Substitutions in a minibinder against NifW

The binder covered a surface of NifW, the nitrogenase-stabilizing/protective protein from Alphaproteobacteria, formed by a short loop, the helices flanking it and a longer helix alongside. The loop offered exposed backbone groups and a serine hydroxyl, with leucines, phenylalanines and charged side chains nearby.

The target sequence was MSTILNKLQGLSAAEEFFAALDVPFEQAVLNVSRLHILKRFNENMARAKVAEMAESDQFEACQTCLASAYSDFLTSSGVKEKMFKVFKDQAPSTGFVSIDQLKTKR

The 89-residue starting binder was SDFFIRITDKIMFYLYLPNRENLVDEVRKGKKGVKSEEEKEELKEILERAREEILEFFDEEYADSEEEREADKKLVNEIFDLLIKVVDQ

All structures and binding effects described here were computational predictions, with no experimental measurements behind them.

The binder's first helix lay across the target's Ser12 to Phe17 and Arg34 to Asn42, while the end of its third helix reached the target's Leu35, His36 and Lys39. Each variant was made from, and compared with, the best design so far, called the baseline.

The first variant combined M12L and E61A. The binder's Met12 had packed against the target's Leu35, Leu38 and Lys39, while Glu61, in a binder loop, touched His36 and formed a salt bridge with Lys39. The pair ranked lower and was dropped. No reliable binding pose emerged, so lost packing could not be distinguished from lost charge pairing.

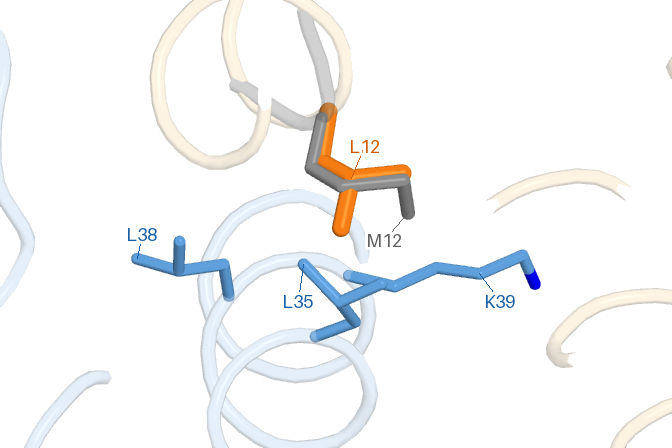
M12L is shown on the earlier pose, with the old side chain gray, the new one orange and the target's Leu35, Leu38 and Lys39 blue. Here and below, any dashes link polar atoms that lie close in one sampled model; only those that persist from model to model count as bonds in the text.

I46V and I84L changed isoleucines in the binder's third and fourth helices, neither in steady contact with NifW. The ranking was essentially unchanged, and the baseline stayed. The new residues also kept clear of the target, and such conservative exchanges probably disturbed little.

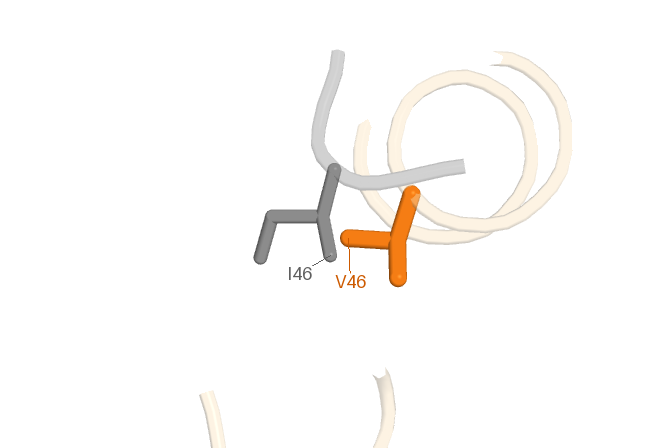
I46V is shown with no target residue near enough to draw.

Y14L replaced a first-helix tyrosine that lay against the target's Gln9 and hydrogen-bonded to its backbone. This variant ranked higher and became the baseline. Leucine kept only the packing, but the binder's Lys10 gained hydrogen bonds to the backbone of the target's Gly10 and Leu11, and its Phe13 reached the target's Leu8. Removing the bulky ring may have let these neighbors settle in.

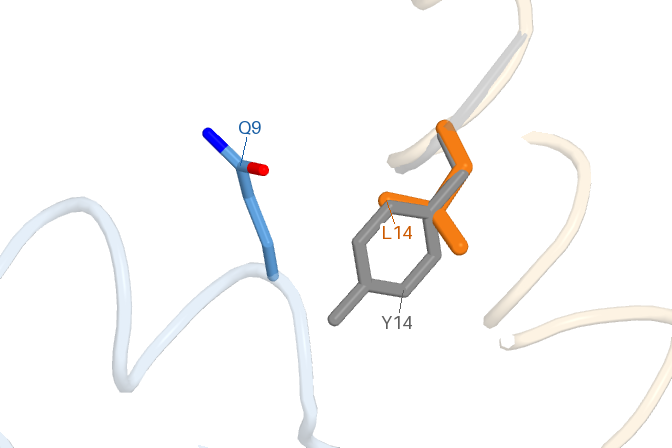
Y14L is shown beside the target's Gln9, with the old binder overlaid on the new pose.

K10R then altered the lysine that bonded to the target's Gly10, Leu11 and Ser12. It ranked far lower and was discarded. Arginine kept those bonds, added one to the backbone of the target's Gln9 and packed against Ser12, yet the binder's Glu26 lost its bond to Ser12. The broad guanidinium group may have suited this loop less well than a compact amine, despite the added contacts.

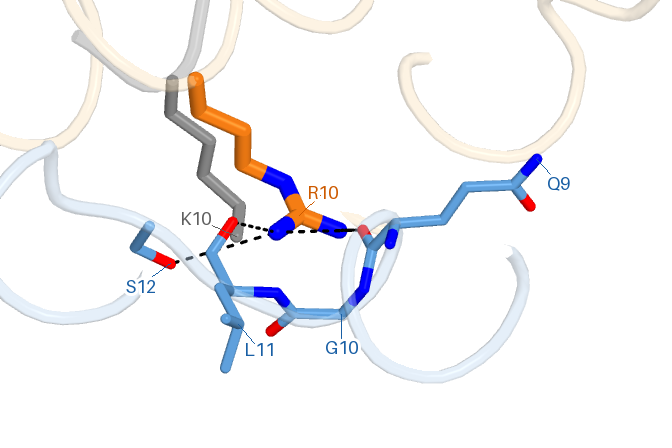
K10R is shown with the target's Gln9, Gly10, Leu11 and Ser12.

K10L changed the same loop-binding lysine, together with E61D, at a glutamate then hydrogen-bonded to the target's His36. The result ranked far below the baseline, which stood. Leu10 merely rested on the target's Ser12 and Asp61 on His36, and the binder shifted, drawing its Phe13 and Leu14 off the target's Gln9. Leucine's side chain cannot donate hydrogen bonds, a plausible cost, though the shortened acid may have contributed.

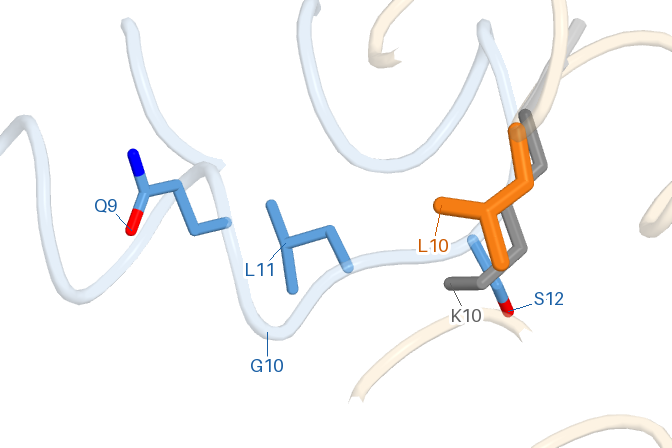
K10L is shown against the target's loop region from Gln9 to Ser12.

D9E lengthened a first-helix aspartate that formed a salt bridge with the target's Arg34, hydrogen-bonded to the Ala14 backbone and packed among Ala13, Arg34 and Leu38, close to the like-charged Glu15. The variant ranked much lower and was rejected. Its pose could not be placed with confidence. Since the charge was preserved, the extra methylene probably put the carboxylate out of register with its partners.

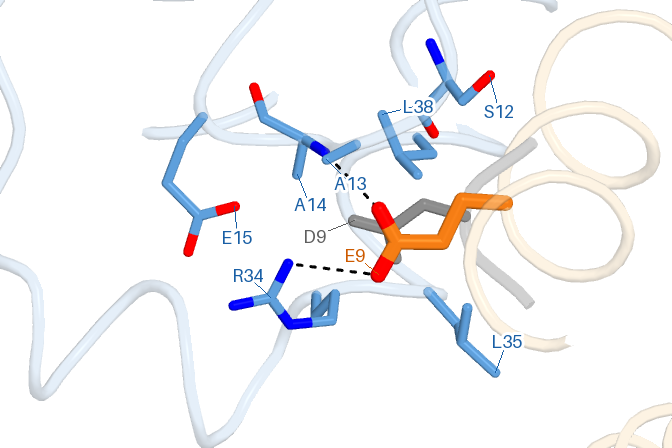
D9E is shown near the target's Ala13, Ala14, Glu15, Arg34 and Leu38.

L14Q came with G30H. The binder's Leu14 had packed on the target's Gln9, whereas Gly30, in its second helix, had no steady partner on NifW. Together they ranked higher, and both were carried forward. The pose shifted and Gln14 hydrogen-bonded to the backbone of the target's Gln9, while His30 stayed off the interface. Glutamine may have offered tyrosine's bond without its bulk, but its effect was not separated from the histidine's.

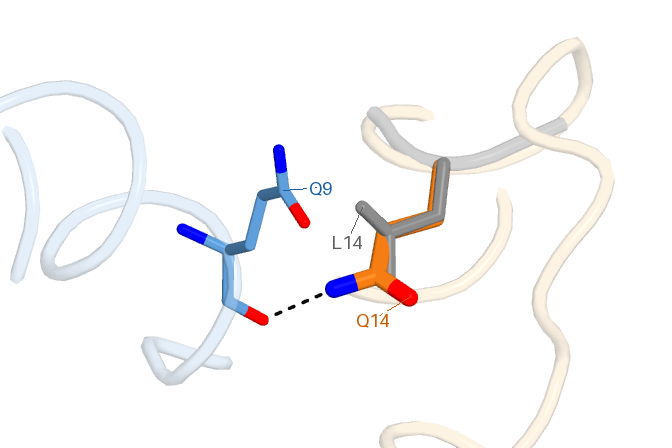
L14Q is shown at the target's Gln9, with the old binder overlaid on the new pose.

D9M and F13Y changed the aspartate paired with the target's Arg34 and a first-helix phenylalanine nestled against the target's Leu8, Phe17 and Phe41. This combination ranked far lower and was set aside. Tyr13 kept the ring's contacts, but Met9 offered packing without the salt bridge or backbone bond. The binder moved, and its Arg6, Lys10 and Glu26 each lost a polar interaction. Losing the carboxylate seemed the likelier cause, although tyrosine was never tested alone.

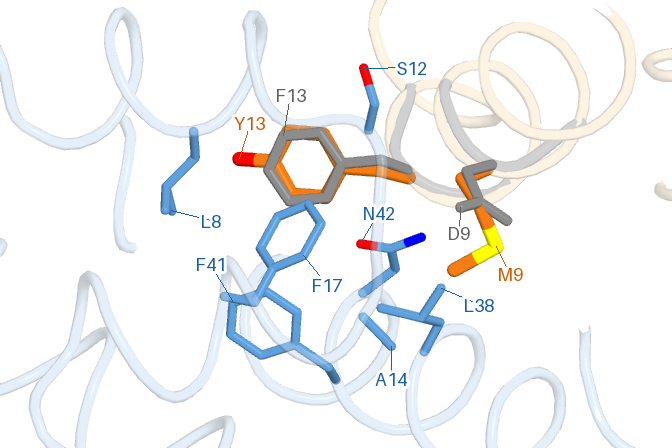
D9M and F13Y are overlaid on the new pose, near the target's Leu8, Ser12, Ala14, Phe17, Leu38, Phe41 and Asn42.

R6Q replaced a first-helix arginine that packed on and hydrogen-bonded to the target's Ser12 and formed a salt bridge with Glu16. The design ranked much lower, leaving the baseline in place. Glutamine retained only the packing, presumably because it lacked arginine's reach and positive charge.

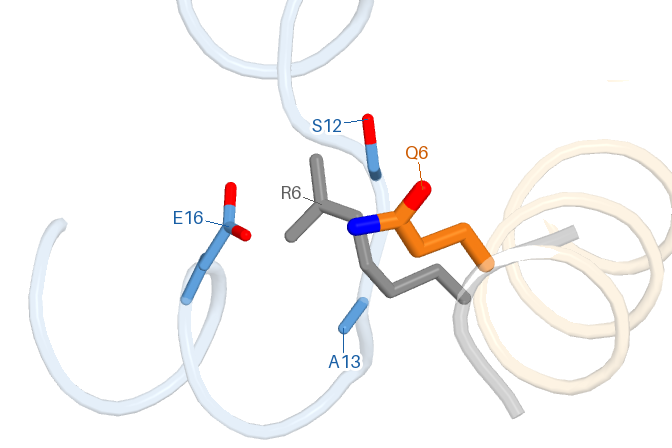
R6Q is shown with the target's Ser12, Ala13 and Glu16.

N22S shortened a second-helix asparagine that packed on the target's Gln9. It ranked higher and was adopted. Serine only grazed the target's Gln9 and Gly10, but the pose shifted. The binder's Asp9 now packed on the target's Ala14 and its Tyr16 on Asn42, and a backbone bond to Asn42 passed from the binder's Phe13 to Met12. The smaller side chain may have given the first helix room to seat better.

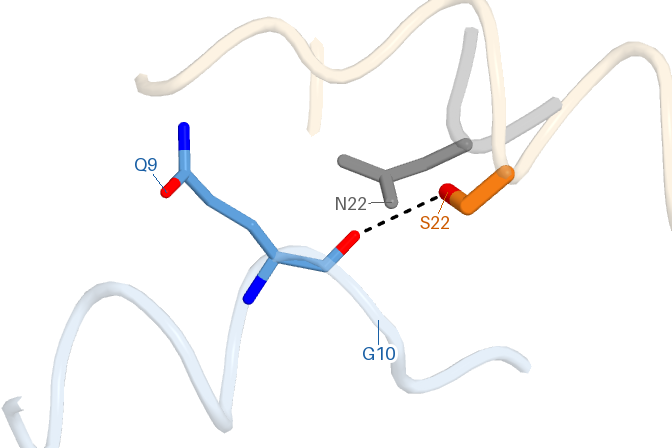
N22S is shown beside the target's Gln9 and Gly10.

M12L was next made alone, at the methionine lying across the target's Leu35, Leu38 and Lys39. It ranked far lower and was not kept. Leucine held on to Leu35 and Leu38 but lost Lys39, and the binder's Lys10 and Asn19 gave up bonds to the backbone of the target's Gly10 and Gln9, respectively, although other contacts formed. A long, flexible side chain apparently spanned this patch better than a branched one, consistent with the first variant.

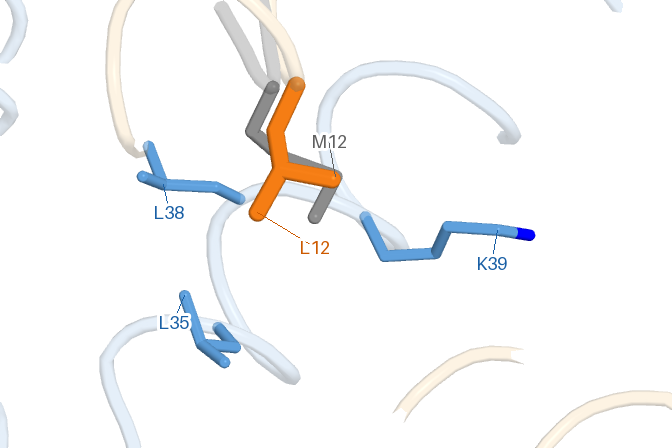
M12L is shown against the target's Leu35, Leu38 and Lys39.

K40L and F58L both lay in the binder's third helix, where Lys40 made no lasting target contact and Phe58 packed on the target's Lys39. The pair ranked above the baseline and replaced it. Leu40 remained away from NifW and Leu58 scarcely brushed Lys39. The contacts did not explain the gain, and neither substitution could be credited individually.

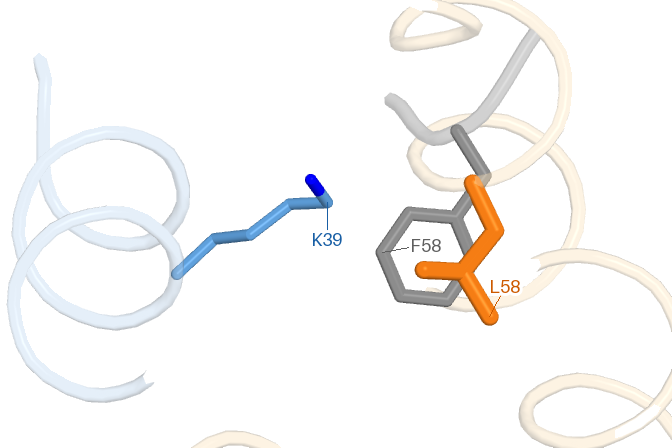
F58L is shown next to the target's Lys39.

Q14R and L15F enlarged adjacent first-helix residues, the glutamine bonded to the backbone of the target's Gln9 and a leucine that only skimmed Asn42. They ranked far lower, and neither was retained. Arg14 packed on Gln9 without the bond, and Phe15 made only glancing contact with the target's Lys39 and Asn42. The binder's Lys10, Phe13 and Tyr16 each lost a contact, suggesting that added bulk at either position unsettled the helix.

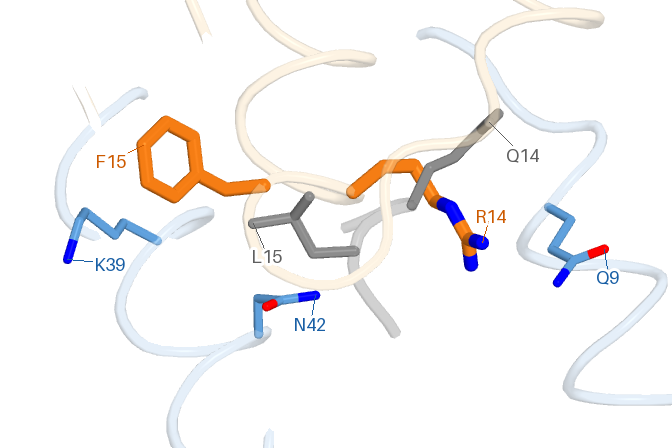
Q14R and L15F are shown with the target's Gln9, Lys39 and Asn42.

P18K replaced a proline in the loop after the binder's first helix, whose backbone hydrogen-bonded to the target's Gln9. The variant ranked lower, so proline stayed. Lysine found no steady partner, and the binder's Ile5, Lys10 and Phe13 lost contacts with the target's Arg34, Gly10 and Gln9, respectively. Proline's rigidity may have held the loop in a useful shape.

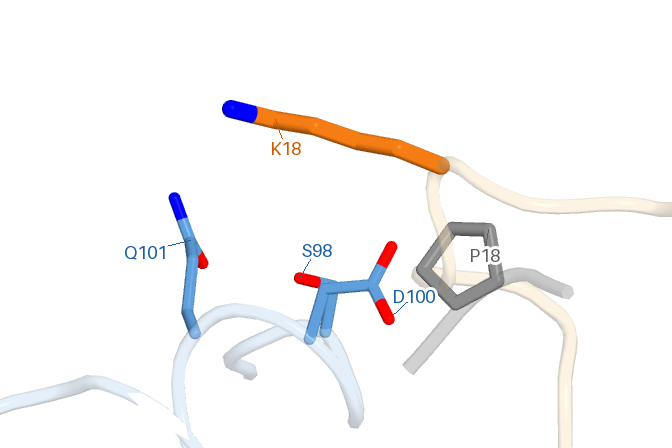
P18K is shown near the target's Ser98, Asp100 and Gln101, with the old binder overlaid on the new pose.

D9F put an aromatic ring in place of the aspartate that engaged the target's Arg34 and Ala14 backbone. It ranked far below the baseline and went no further. The ring packed on the target's Ala13, Ala14, Arg34 and Leu38 but made neither polar interaction, and the binder's Arg6 lost its bonds to Ser12 and Glu16. Together with the glutamate and methionine variants, this suggested that both short length and negative charge mattered.

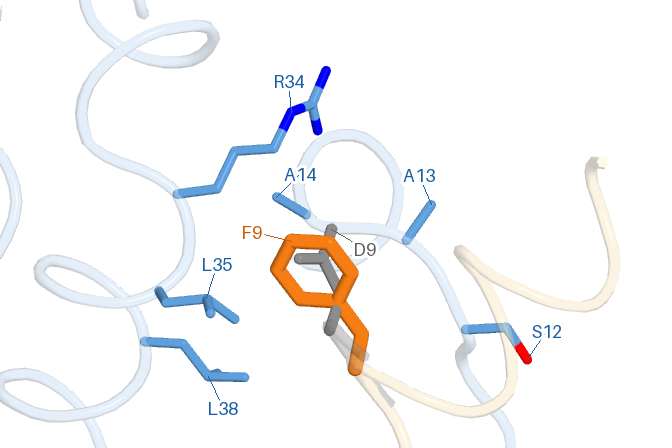
D9F is shown among the target's Ser12, Ala13, Ala14, Arg34, Leu35 and Leu38.

K10R returned alongside F57L, changing the lysine bonded to the target's loop and a third-helix phenylalanine resting on the target's Leu35, His36 and Lys39. This design ranked lower and was dropped. Leu57 kept the same partners. Arg10 kept most of lysine's but lost a backbone-to-backbone bond with the target's Ser12, and the binder's Gln14 and Asn19 let go of Gln9. Given its earlier result alone, arginine was the likelier liability.

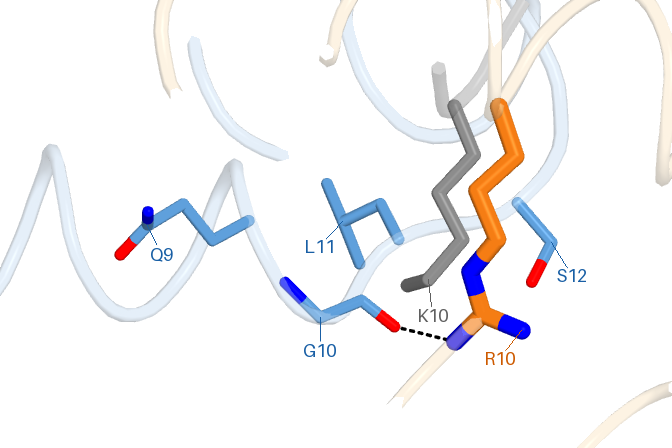
K10R is shown beside the target's Gln9, Gly10, Leu11 and Ser12.

F13S removed the binder's ring from among the target's Leu8, Gln9, Phe17 and Phe41. The substitution ranked lower and was not carried forward. Of those partners serine reached only Phe17, though its backbone bonded to the target's Asn42. It probably left this largely hydrophobic pocket underfilled.

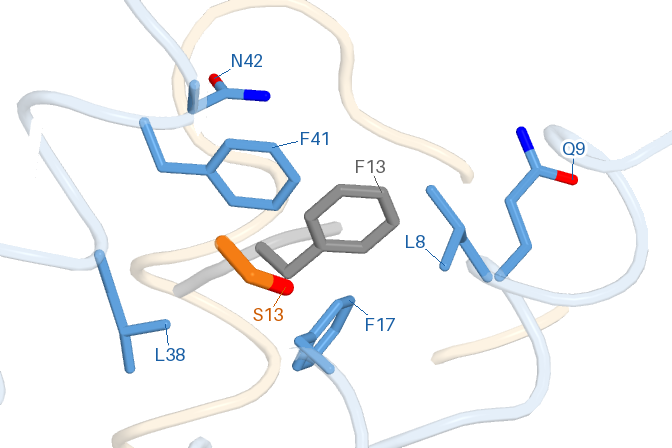
F13S is shown with the target's Leu8, Gln9, Phe17, Leu38, Phe41 and Asn42.

L17I was paired with E60A. The binder's Leu17, in the loop after the first helix, packed on the target's Leu5 and Gln9, while Glu60, in the third helix, had no steady target contact. The variant ranked much lower, and the baseline held. Isoleucine kept Gln9 but lost Leu5, and Ala60 remained off the interface. Branching nearer the backbone may have limited its reach, though an effect of E60A could not be excluded.

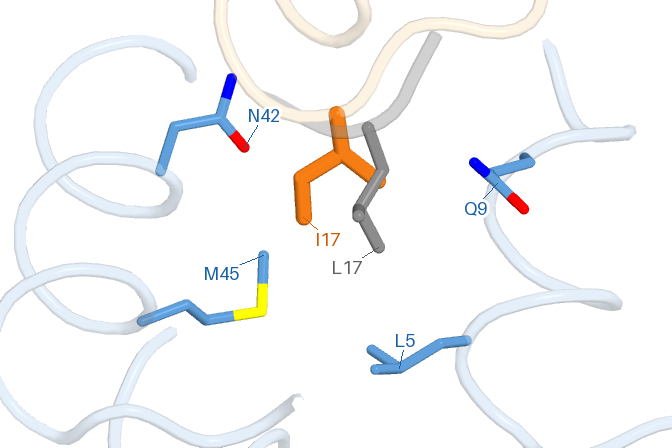
L17I is shown near the target's Leu5, Gln9, Asn42 and Met45.

R6Q and L17T together altered the arginine bonded to the target's Ser12 and Glu16 and the leucine resting on its Leu5 and Gln9. They ranked far lower and were discarded. Gln6 again only packed on Ser12, while Thr17 missed Leu5 and hardly met the target's Gln9 and Asn42. Because R6Q alone had carried a large penalty, threonine's share remained uncertain.

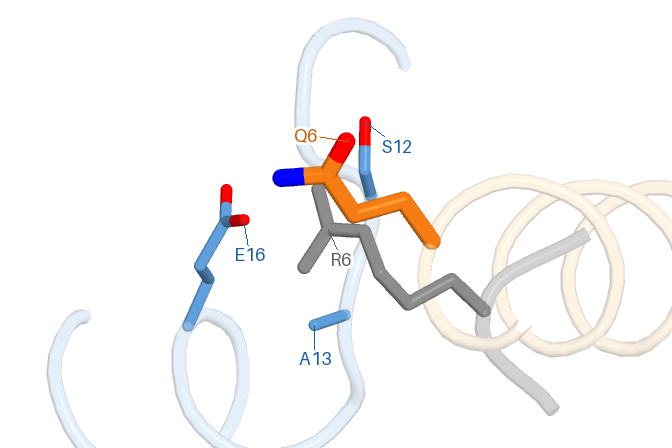
R6Q is shown beside the target's Ser12, Ala13 and Glu16.

The best design overall was the baseline established by K40L and F58L, which also carried Y14Q (by way of leucine), N22S and G30H. It ranked far higher than the start, with a confidently predicted interface.

Its sequence was SDFFIRITDKIMFQLYLPNRESLVDEVRKHKKGVKSEEELEELKEILERAREEILEFLDEEYADSEEEREADKKLVNEIFDLLIKVVDQ

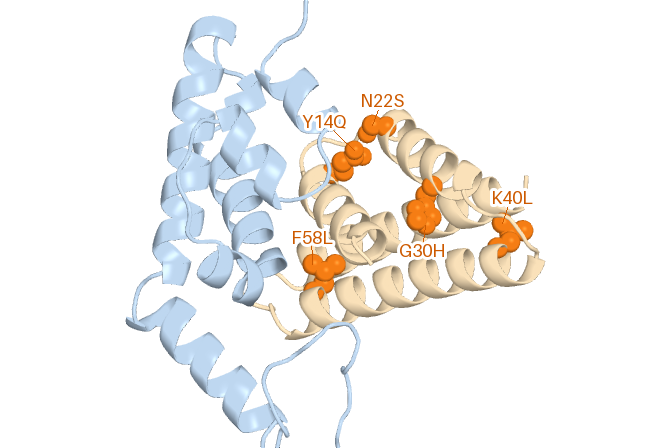
The final complex is shown with the target pale blue, the binder pale orange and the side chains that differ from the start as orange spheres.

The predictions favored a binder whose first helix met the target's loop with closely fitted polar groups: Arg6 for the target's Ser12 and Glu16, Asp9 for Arg34 and the Ala14 backbone, and Lys10 for Gly10 to Ser12. Beside these, they favored a flexible Met12 across the target's Leu35, Leu38 and Lys39, and an aromatic Phe13 against Leu8, Phe17 and Phe41.

Around the target's Gln9, the preferred arrangement had the binder's Gln14 and small Ser22, both bonded to its backbone in the final model, along with a rigid Pro18 and a Leu17 that also reached the target's Leu5. The binder's Tyr16, Glu26, Phe57 and Glu61 lined the rest of the interface, but none was tested alone.

The predictions argued against neutralizing the binder's positions 6, 9 or 10, shrinking the ring at 13, and probably adding bulk around 14 or branching near the backbone at 17. Even D9E, K10R and M12L, conservative as they looked, were each predicted to carry a large penalty, so side-chain length and shape appeared to matter alongside charge and hydrophobicity.